The target is the cyclic-di-AMP phosphodiesterase GdpP, from a bioreactor metagenome.

Target sequence: MVKQMFQDDMESFGDVATTVRSAELLPGGVALASVGEEMNNAPLIAAKSADELIGIKGIEAAFVLGRDGESISVSGRSLGNLNVQIICERLGGGGHLTMAGAQLMNTDLEEAEALVRTAIEHYMQEVQKAL

Starting binder sequence: SFSEALSPEVREALERAFGRSPHAPEYARALSRMARSGGAAVELLAALAARADELSDELFRELRERFRGRLTIEDQADFLELQYLYREDQARRQ

In silico complex, binder last:
Amino acid sequence: MVKQMFQDDMESFGDVATTVRSAELLPGGVALASVGEEMNNAPLIAAKSADELIGIKGIEAAFVLGRDGESISVSGRSLGNLNVQIICERLGGGGHLTMAGAQLMNTDLEEAEALVRTAIEHYMQEVQKAL
Amino acid sequence: SFSEALSPEVREALERAFGRSPHAPEYARALSRMARSGGAAVELLAALAARADELSDELFRELRERFRGRLTIEDQADFLELQYLYREDQARRQ
């Protein structure tokens, strides 16, 4: 019990660092990353990585994907200036202004990342028009 | 090299903290990348070095929060890697 909890926590830290390092910075200060398919507990790693990413200079929002069994989990976070709820709702999920998610069915990680990127780009274009 | 961007005192403290670890090469690479990045990364390493005698997961987390909004992706990832290596060292001692 204690040993298992300790080992899971250690693997999580290494996997979060790897995921954060891999993040792509999109226009408007949006970070996009995916948890490696070899990593354990990818949805947890994705949520933790998104939390770390929004603490980085110039990042306003972050989206991190991870495999969750038959689906791809999406974790979205923002500092409050970008509405991750709207983006995740377009992906079939939901949440709140600063914390949202989605589950993408019948897809692989590569295709899911393309879908999320498109949703982000569409949202950013709409925000640009309103300004 | 272990970077000239760090003062001798900072370098010595970090070498004392991490230099005897089996992970010393990994520490050195992450520290060198952060030192080369300059600016906030160097300030963070100086803050870590100043408290090298009291390393803990709490200290690493405290420093990440203190430097929130000031680090690049690469610096954040390198600092997380330092904490990961530290936890590996602690696990080996138990």

All complexes described here were modeled, so every binding outcome is a prediction rather than a measurement.

Trial 1 introduced A77E, and the variant was predicted to bind much more weakly than the starting design. Ala77, in the binder's fifth helix, had rested against the target's Arg21. With glutamate there, the binder could not be placed reliably on the target. An acid beside an arginine looks attractive, but this spot probably had room only for a small side chain, and the binder's Asp78 and Glu81 already paired with that charge.

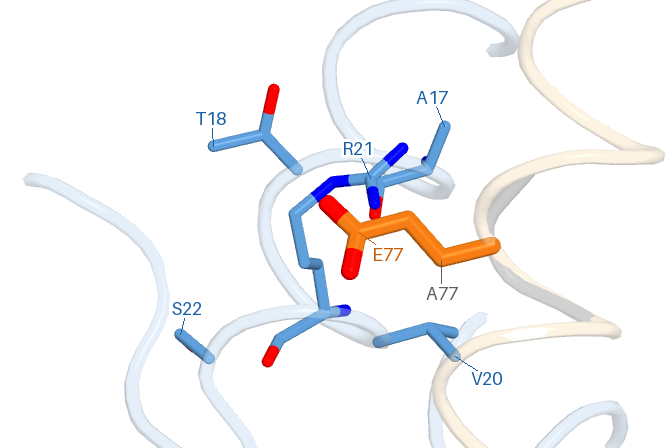
A77E laid onto the earlier pose near target Ala17, Val20 and Arg21, with the old side chain gray, the new one orange and target residues blue. Dashes in these pictures mark polar contacts in a single prediction; the description keeps to bonds found in a majority of the models.

In trial 2, A91H was expected to make little difference. Ala91, near the end of the fifth helix, lay against the target's Met10, and histidine did the same. The larger ring found no new partner, and the starting design remained the current lead.

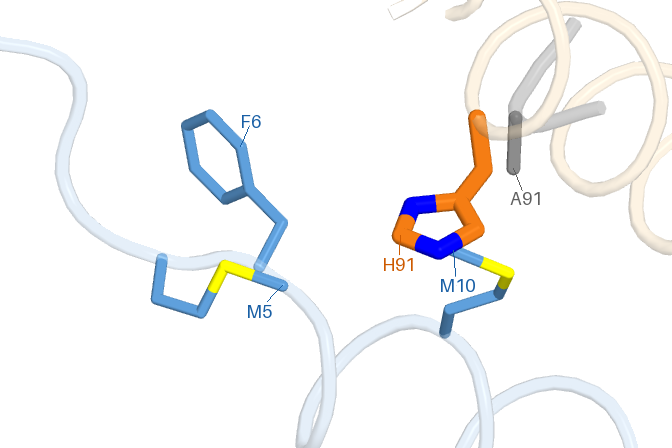
A91H beside target Met5, Phe6 and Met10.

The replacement in trial 3, D78A, was predicted to destabilize the complex. Asp78, also in the fifth helix, had formed a salt bridge with the target's Arg21, whereas alanine only grazed that residue. The binder's Leu80 also lost contact with the target's Val20. Removing the charge pair probably loosened this stretch of the helix against the target.

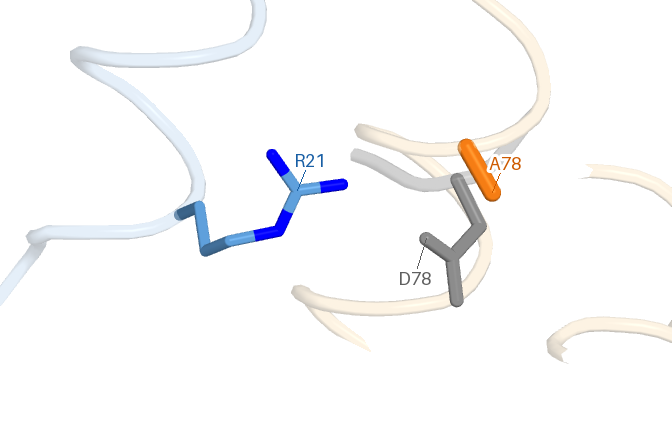
D78A beside target Arg21.

Trial 4 tested Q76P, which was expected to hurt badly. Gln76, early in the fifth helix, had hydrogen-bonded to the target's Glu52 and leaned on its Ile56. The proline variant gave no dependable binding arrangement. Proline lacks the backbone NH used in helical hydrogen bonding and has little reach, so it may have distorted the helix while giving up the glutamine's contacts.

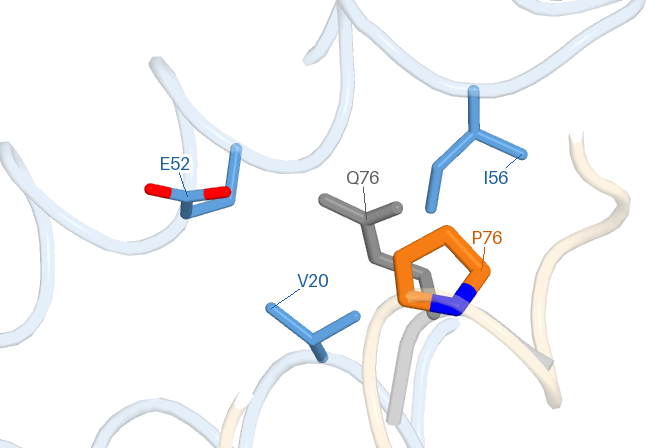
Q76P near target Val20, Glu52 and Ile56.

With R87M, in trial 5, the binder was predicted to bind more tightly. Arg87, late in the fifth helix, had made a salt bridge with the target's Asp9 and lain against Phe13. Methionine gave up the salt bridge, kept Phe13 and added the target's Met10. A flexible nonpolar side chain seemed to suit this greasy patch better, perhaps because a salt bridge exposed to water often contributes little. This variant became the current lead.

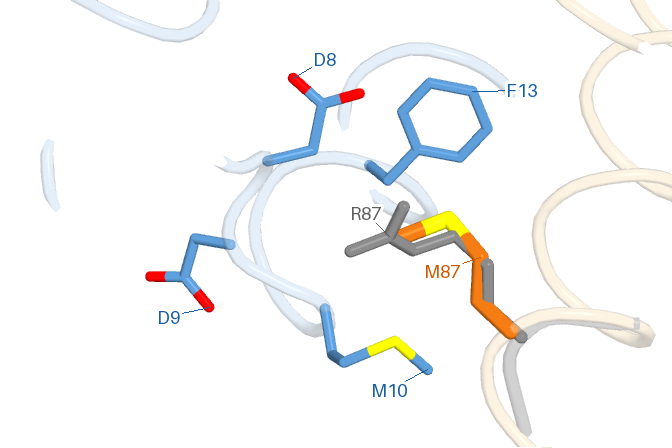
R87M among target Asp9, Met10 and Phe13.

Trial 6 made the replacement R68K, and binding was predicted to be weaker than for the current lead. Arg68, in the binder's fourth helix, sat against Gly55 in a target loop. Lysine kept both that contact and the positive charge, so the contacts did not explain the decline. Arginine's broad, flat guanidinium group may have suited the loop better than a compact amine.

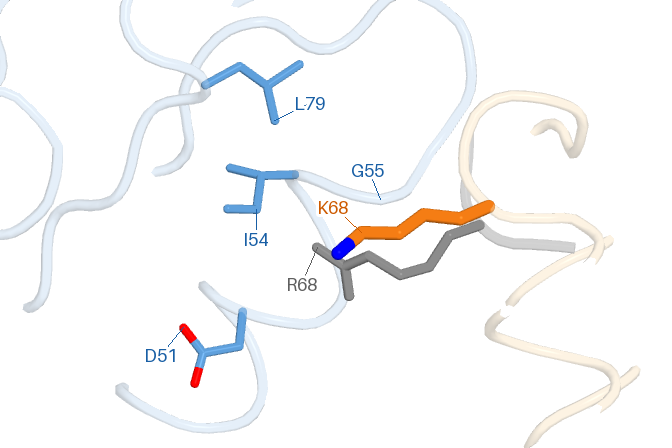
R68K near target Asp51, Ile54 and Gly55.

In trial 7, L80K was predicted to destabilize the complex severely. Leu80, midway along the fifth helix, had nestled against the target's Ala17, Val20 and Glu52, and no trustworthy complex emerged once it was lysine. Although Glu52 offered an opposite charge, the site was largely nonpolar, and burying an amine there probably cost more than any pairing could repay.

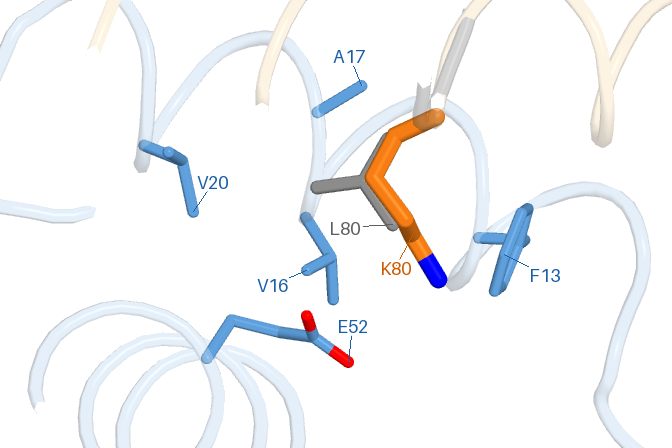
L80K laid onto the earlier pose among target Phe13, Ala17, Val20 and Glu52.

G69A, in trial 8, was predicted to bind much more tightly. Gly69, at the end of the fourth helix, had formed a backbone-to-backbone hydrogen bond with the target's Gly55, and alanine preserved it. The differences appeared elsewhere: the binder's Arg68 now lay against the target's Glu52, formed a salt bridge with it and hydrogen-bonded to its backbone, while the binder's Ile73 lost contact with the target's Ile56.

Alanine favors a helix more than glycine does, so it may have steadied the helix end and positioned its neighbor. A replacement can thus matter without gaining a contact of its own. The variant, carrying G69A+R87M, became the current lead.

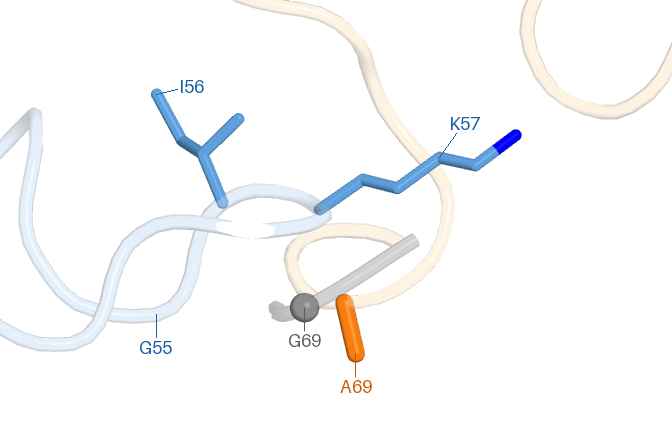
G69A beside target Gly55, Ile56 and Lys57.

Trial 9 returned to A91H, now on the current lead, and predicted binding was essentially unchanged. Histidine reached the target's Phe6 as well as the Met10 that alanine had touched. An extra contact at the fringe of the interface was apparently worth little, and Ala91 stayed.

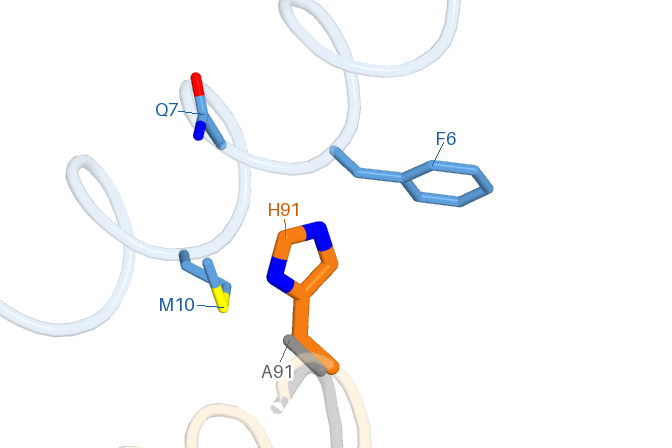
A91H beside target Phe6, Gln7 and Met10.

For trial 10 the replacement was R64Y, which was expected to hurt greatly. Arg64, in the fourth helix, had formed a salt bridge with the target's Glu52. With tyrosine, the binder's position on the target became uncertain. A rigid, neutral ring could not supply the charge and may also have crowded the site. Unlike the salt bridge at position 87, this one appeared to matter.

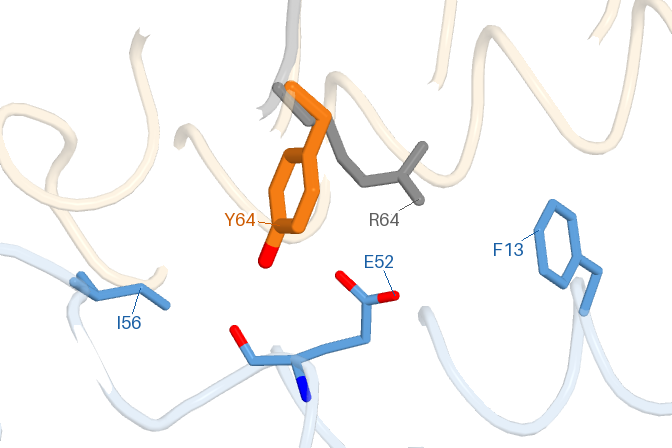
R64Y laid onto the earlier pose near target Phe13, Glu52 and Ile56.

The R68H variant of trial 11 was predicted to bind far more weakly. In the current lead, Arg68 hydrogen-bonded to the backbone of the target's Glu52 and Ile54, lay against Glu52, Gly55 and Ile56, and formed a salt bridge with Glu52.

Histidine kept the backbone hydrogen bonds and the Ile56 contact, but lost the salt bridge and the close fit against Glu52 and Gly55. The binder's Ile73 regained the target's Ile56, which did not compensate. Given the earlier lysine result, the site seemed to need arginine's shape as well as its charge.

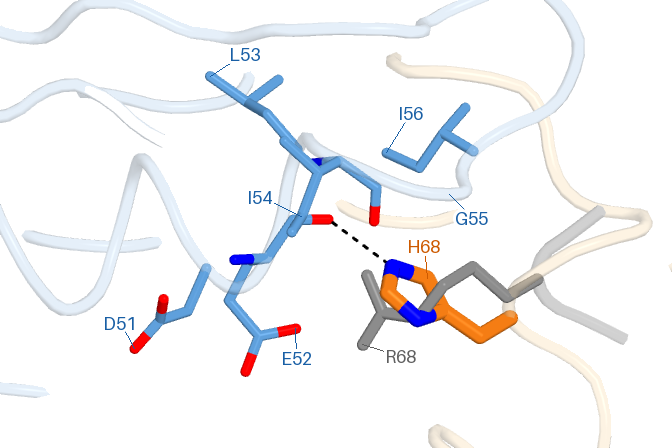
R68H beside target Glu52, Ile54, Gly55 and Ile56.

Trial 12 placed glutamate at the same position, and R68E was predicted to destabilize the complex strongly. Arginine's network with the target's Glu52 and the adjoining loop gave way to a model with no reliable docking position. The reversed charge would have faced an acidic side chain and backbone carbonyl oxygens, making repulsion a likely cause.

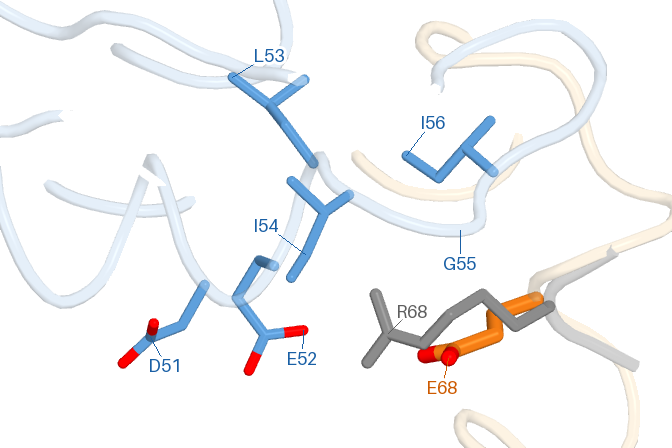
R68E laid onto the earlier pose near target Asp51, Glu52, Ile54 and Gly55.

In trial 13, D78Y was expected to hurt substantially. Tyrosine removed the acid that had paired with the target's Arg21, and the complex could no longer be modeled with any certainty. Aromatic rings can stack against arginine, but here neither a large neutral residue nor, earlier, a small one stood in for aspartate, which pointed to the importance of its charge.

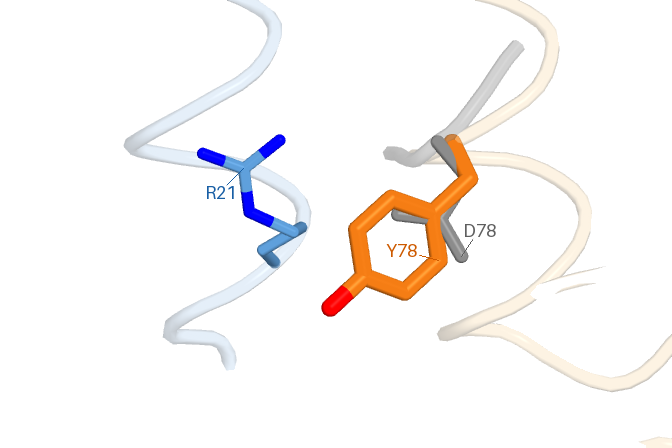
D78Y beside target Arg21.

E58S, in trial 14, left predicted binding about where it was. Position 58 lay in the fourth helix, and neither glutamate nor serine made lasting contact with the target. With no interaction to lose or gain, the side chain seemed to matter little, and the replacement was not kept.

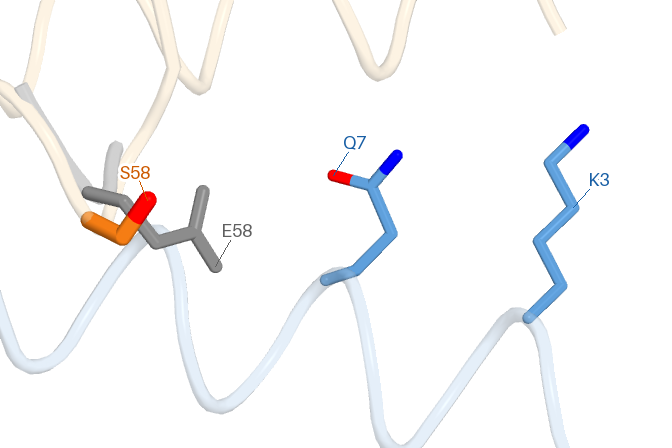
E58S with target Lys3 and Gln7.

Trial 15 repeated D78A on the current lead, and this time the binder was predicted to bind much more weakly. Again the salt bridge to the target's Arg21 shrank to a glancing touch. The improvements at positions 69 and 87 had not made Asp78 dispensable, although the contacts did not show why the penalty was now larger.

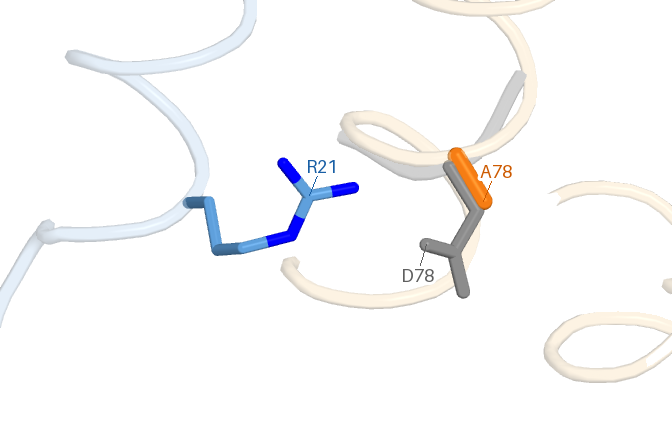
D78A beside target Arg21, on the binder carrying G69A+R87M.

The replacement in trial 16 was D57N, expected neither to help nor to hurt. Neither aspartate nor asparagine at this fourth-helix position engaged the target consistently. The binder's Arg68 lost its hydrogen bond to the backbone of the target's Ile54 at no evident cost, suggesting that this bond was a minor part of its role. The current lead was retained.

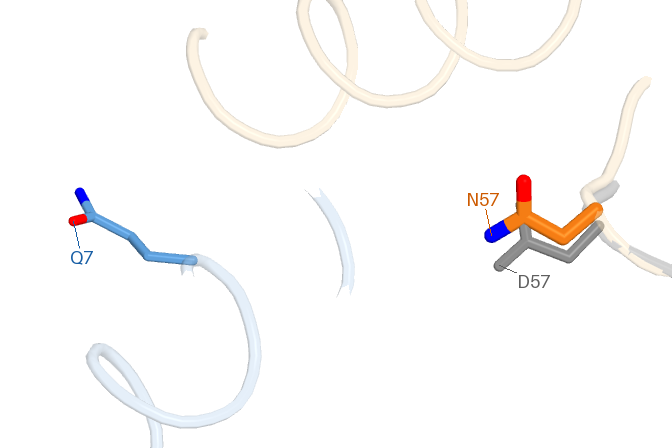
D57N with target Gln7.

In trial 17, R33A had no appreciable effect on the predicted stability of the complex. Arg33, in the binder's second helix, had sat close to the like charge of the target's Arg21. Alanine removed that proximity and made no persistent contact, while the bond from the binder's Arg68 to the target's Ile54 again disappeared. Any repulsion was probably mild, and Arg33 stayed.

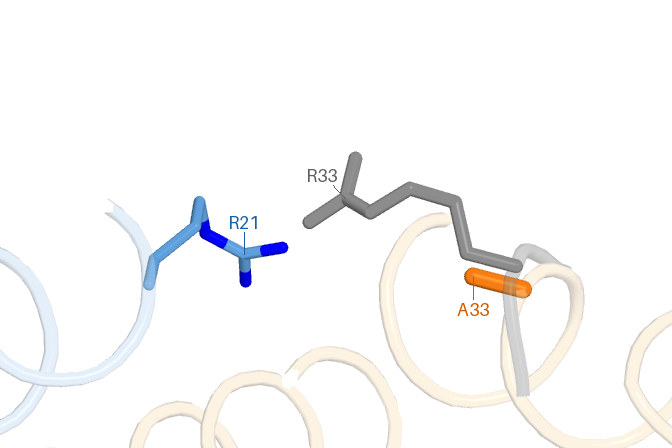
R33A near target Arg21.

Trial 18 tested T72V, which was predicted to bind about as tightly as the current lead. Thr72, in the loop between the fourth and fifth helices, only brushed the target's Ile56, as did valine. Exchanging a hydroxyl for a methyl group probably offered little with so slight a contact, and the replacement was not carried forward.

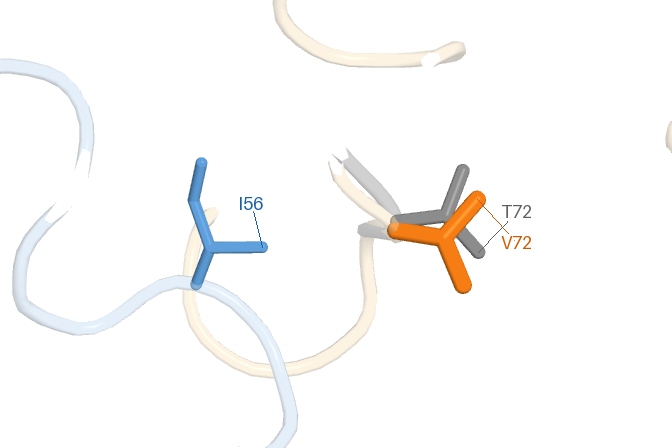
T72V beside target Ile56.

Q76M, in trial 19, was predicted to stabilize the complex. In the current lead, Gln76 had touched the target's Val20 and Ile56 and hydrogen-bonded to both the side chain and backbone of Glu52. Methionine kept only the Ile56 contact. In addition, the binder's Glu65 came close to the like charge of Glu52, and its Arg68 lost the bond to the target's Ile54.

These changes did not account for the gain. One possibility is that a nonpolar side chain was cheaper to bury beside Ile56 than an amide, while methionine, unlike proline, supported the helix. This variant became the current lead.

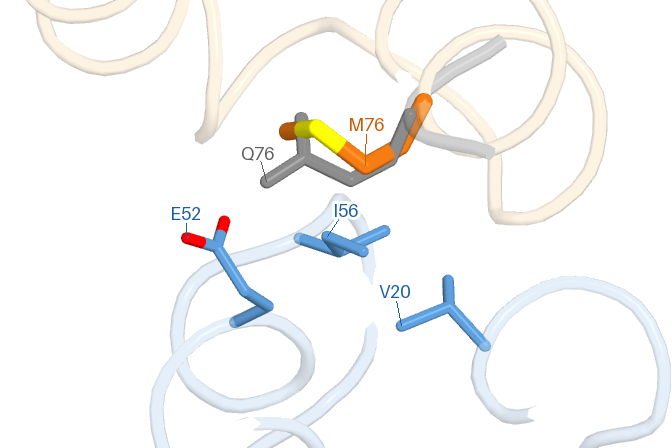
Q76M near target Val20, Glu52 and Ile56.

The best design overall carried G69A+Q76M+R87M. It was predicted to bind much more tightly than the starting design, with a confidently modeled interface.

Final binder sequence: SFSEALSPEVREALERAFGRSPHAPEYARALSRMARSGGAAVELLAALAARADELSDELFRELRERFRARLTIEDMADFLELQYLYMEDQARRQ

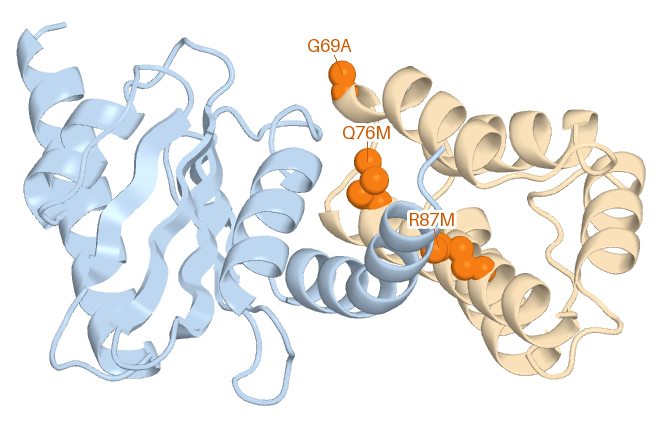
The whole final complex, with the target pale blue, the binder pale orange and the side chains that differ from the start as orange spheres.

For this target, the predictions favored a nonpolar helical face flanked by charged anchors. The binder's Leu80 covered the target's Phe13, Ala17 and Val20, while methionine was preferred at position 87, against Met10 and Phe13, and at position 76, against Ile56. The binder's Ile73, Gln83 and Tyr84 extended this surface but were never varied.

One anchor was the target's Arg21, which called for an acid at binder position 78, accompanied by the untested Glu81 and a small Ala77. The other was the target's Glu52, which favored arginines at binder positions 64 and 68. Nearby, alanine was preferred to glycine at position 69, where the binder's backbone bonded to the target's Gly55, as that of Leu71 did to Lys57.

The predictions argued against placing lysine at position 80, glutamate at 77 or proline at 76, and against giving up Arg64, Arg68 or Asp78, even for a like-charged lysine in the case of Arg68. The replacements tried at the peripheral positions 33, 57, 58, 72 and 91 were tolerated but offered no predicted gain.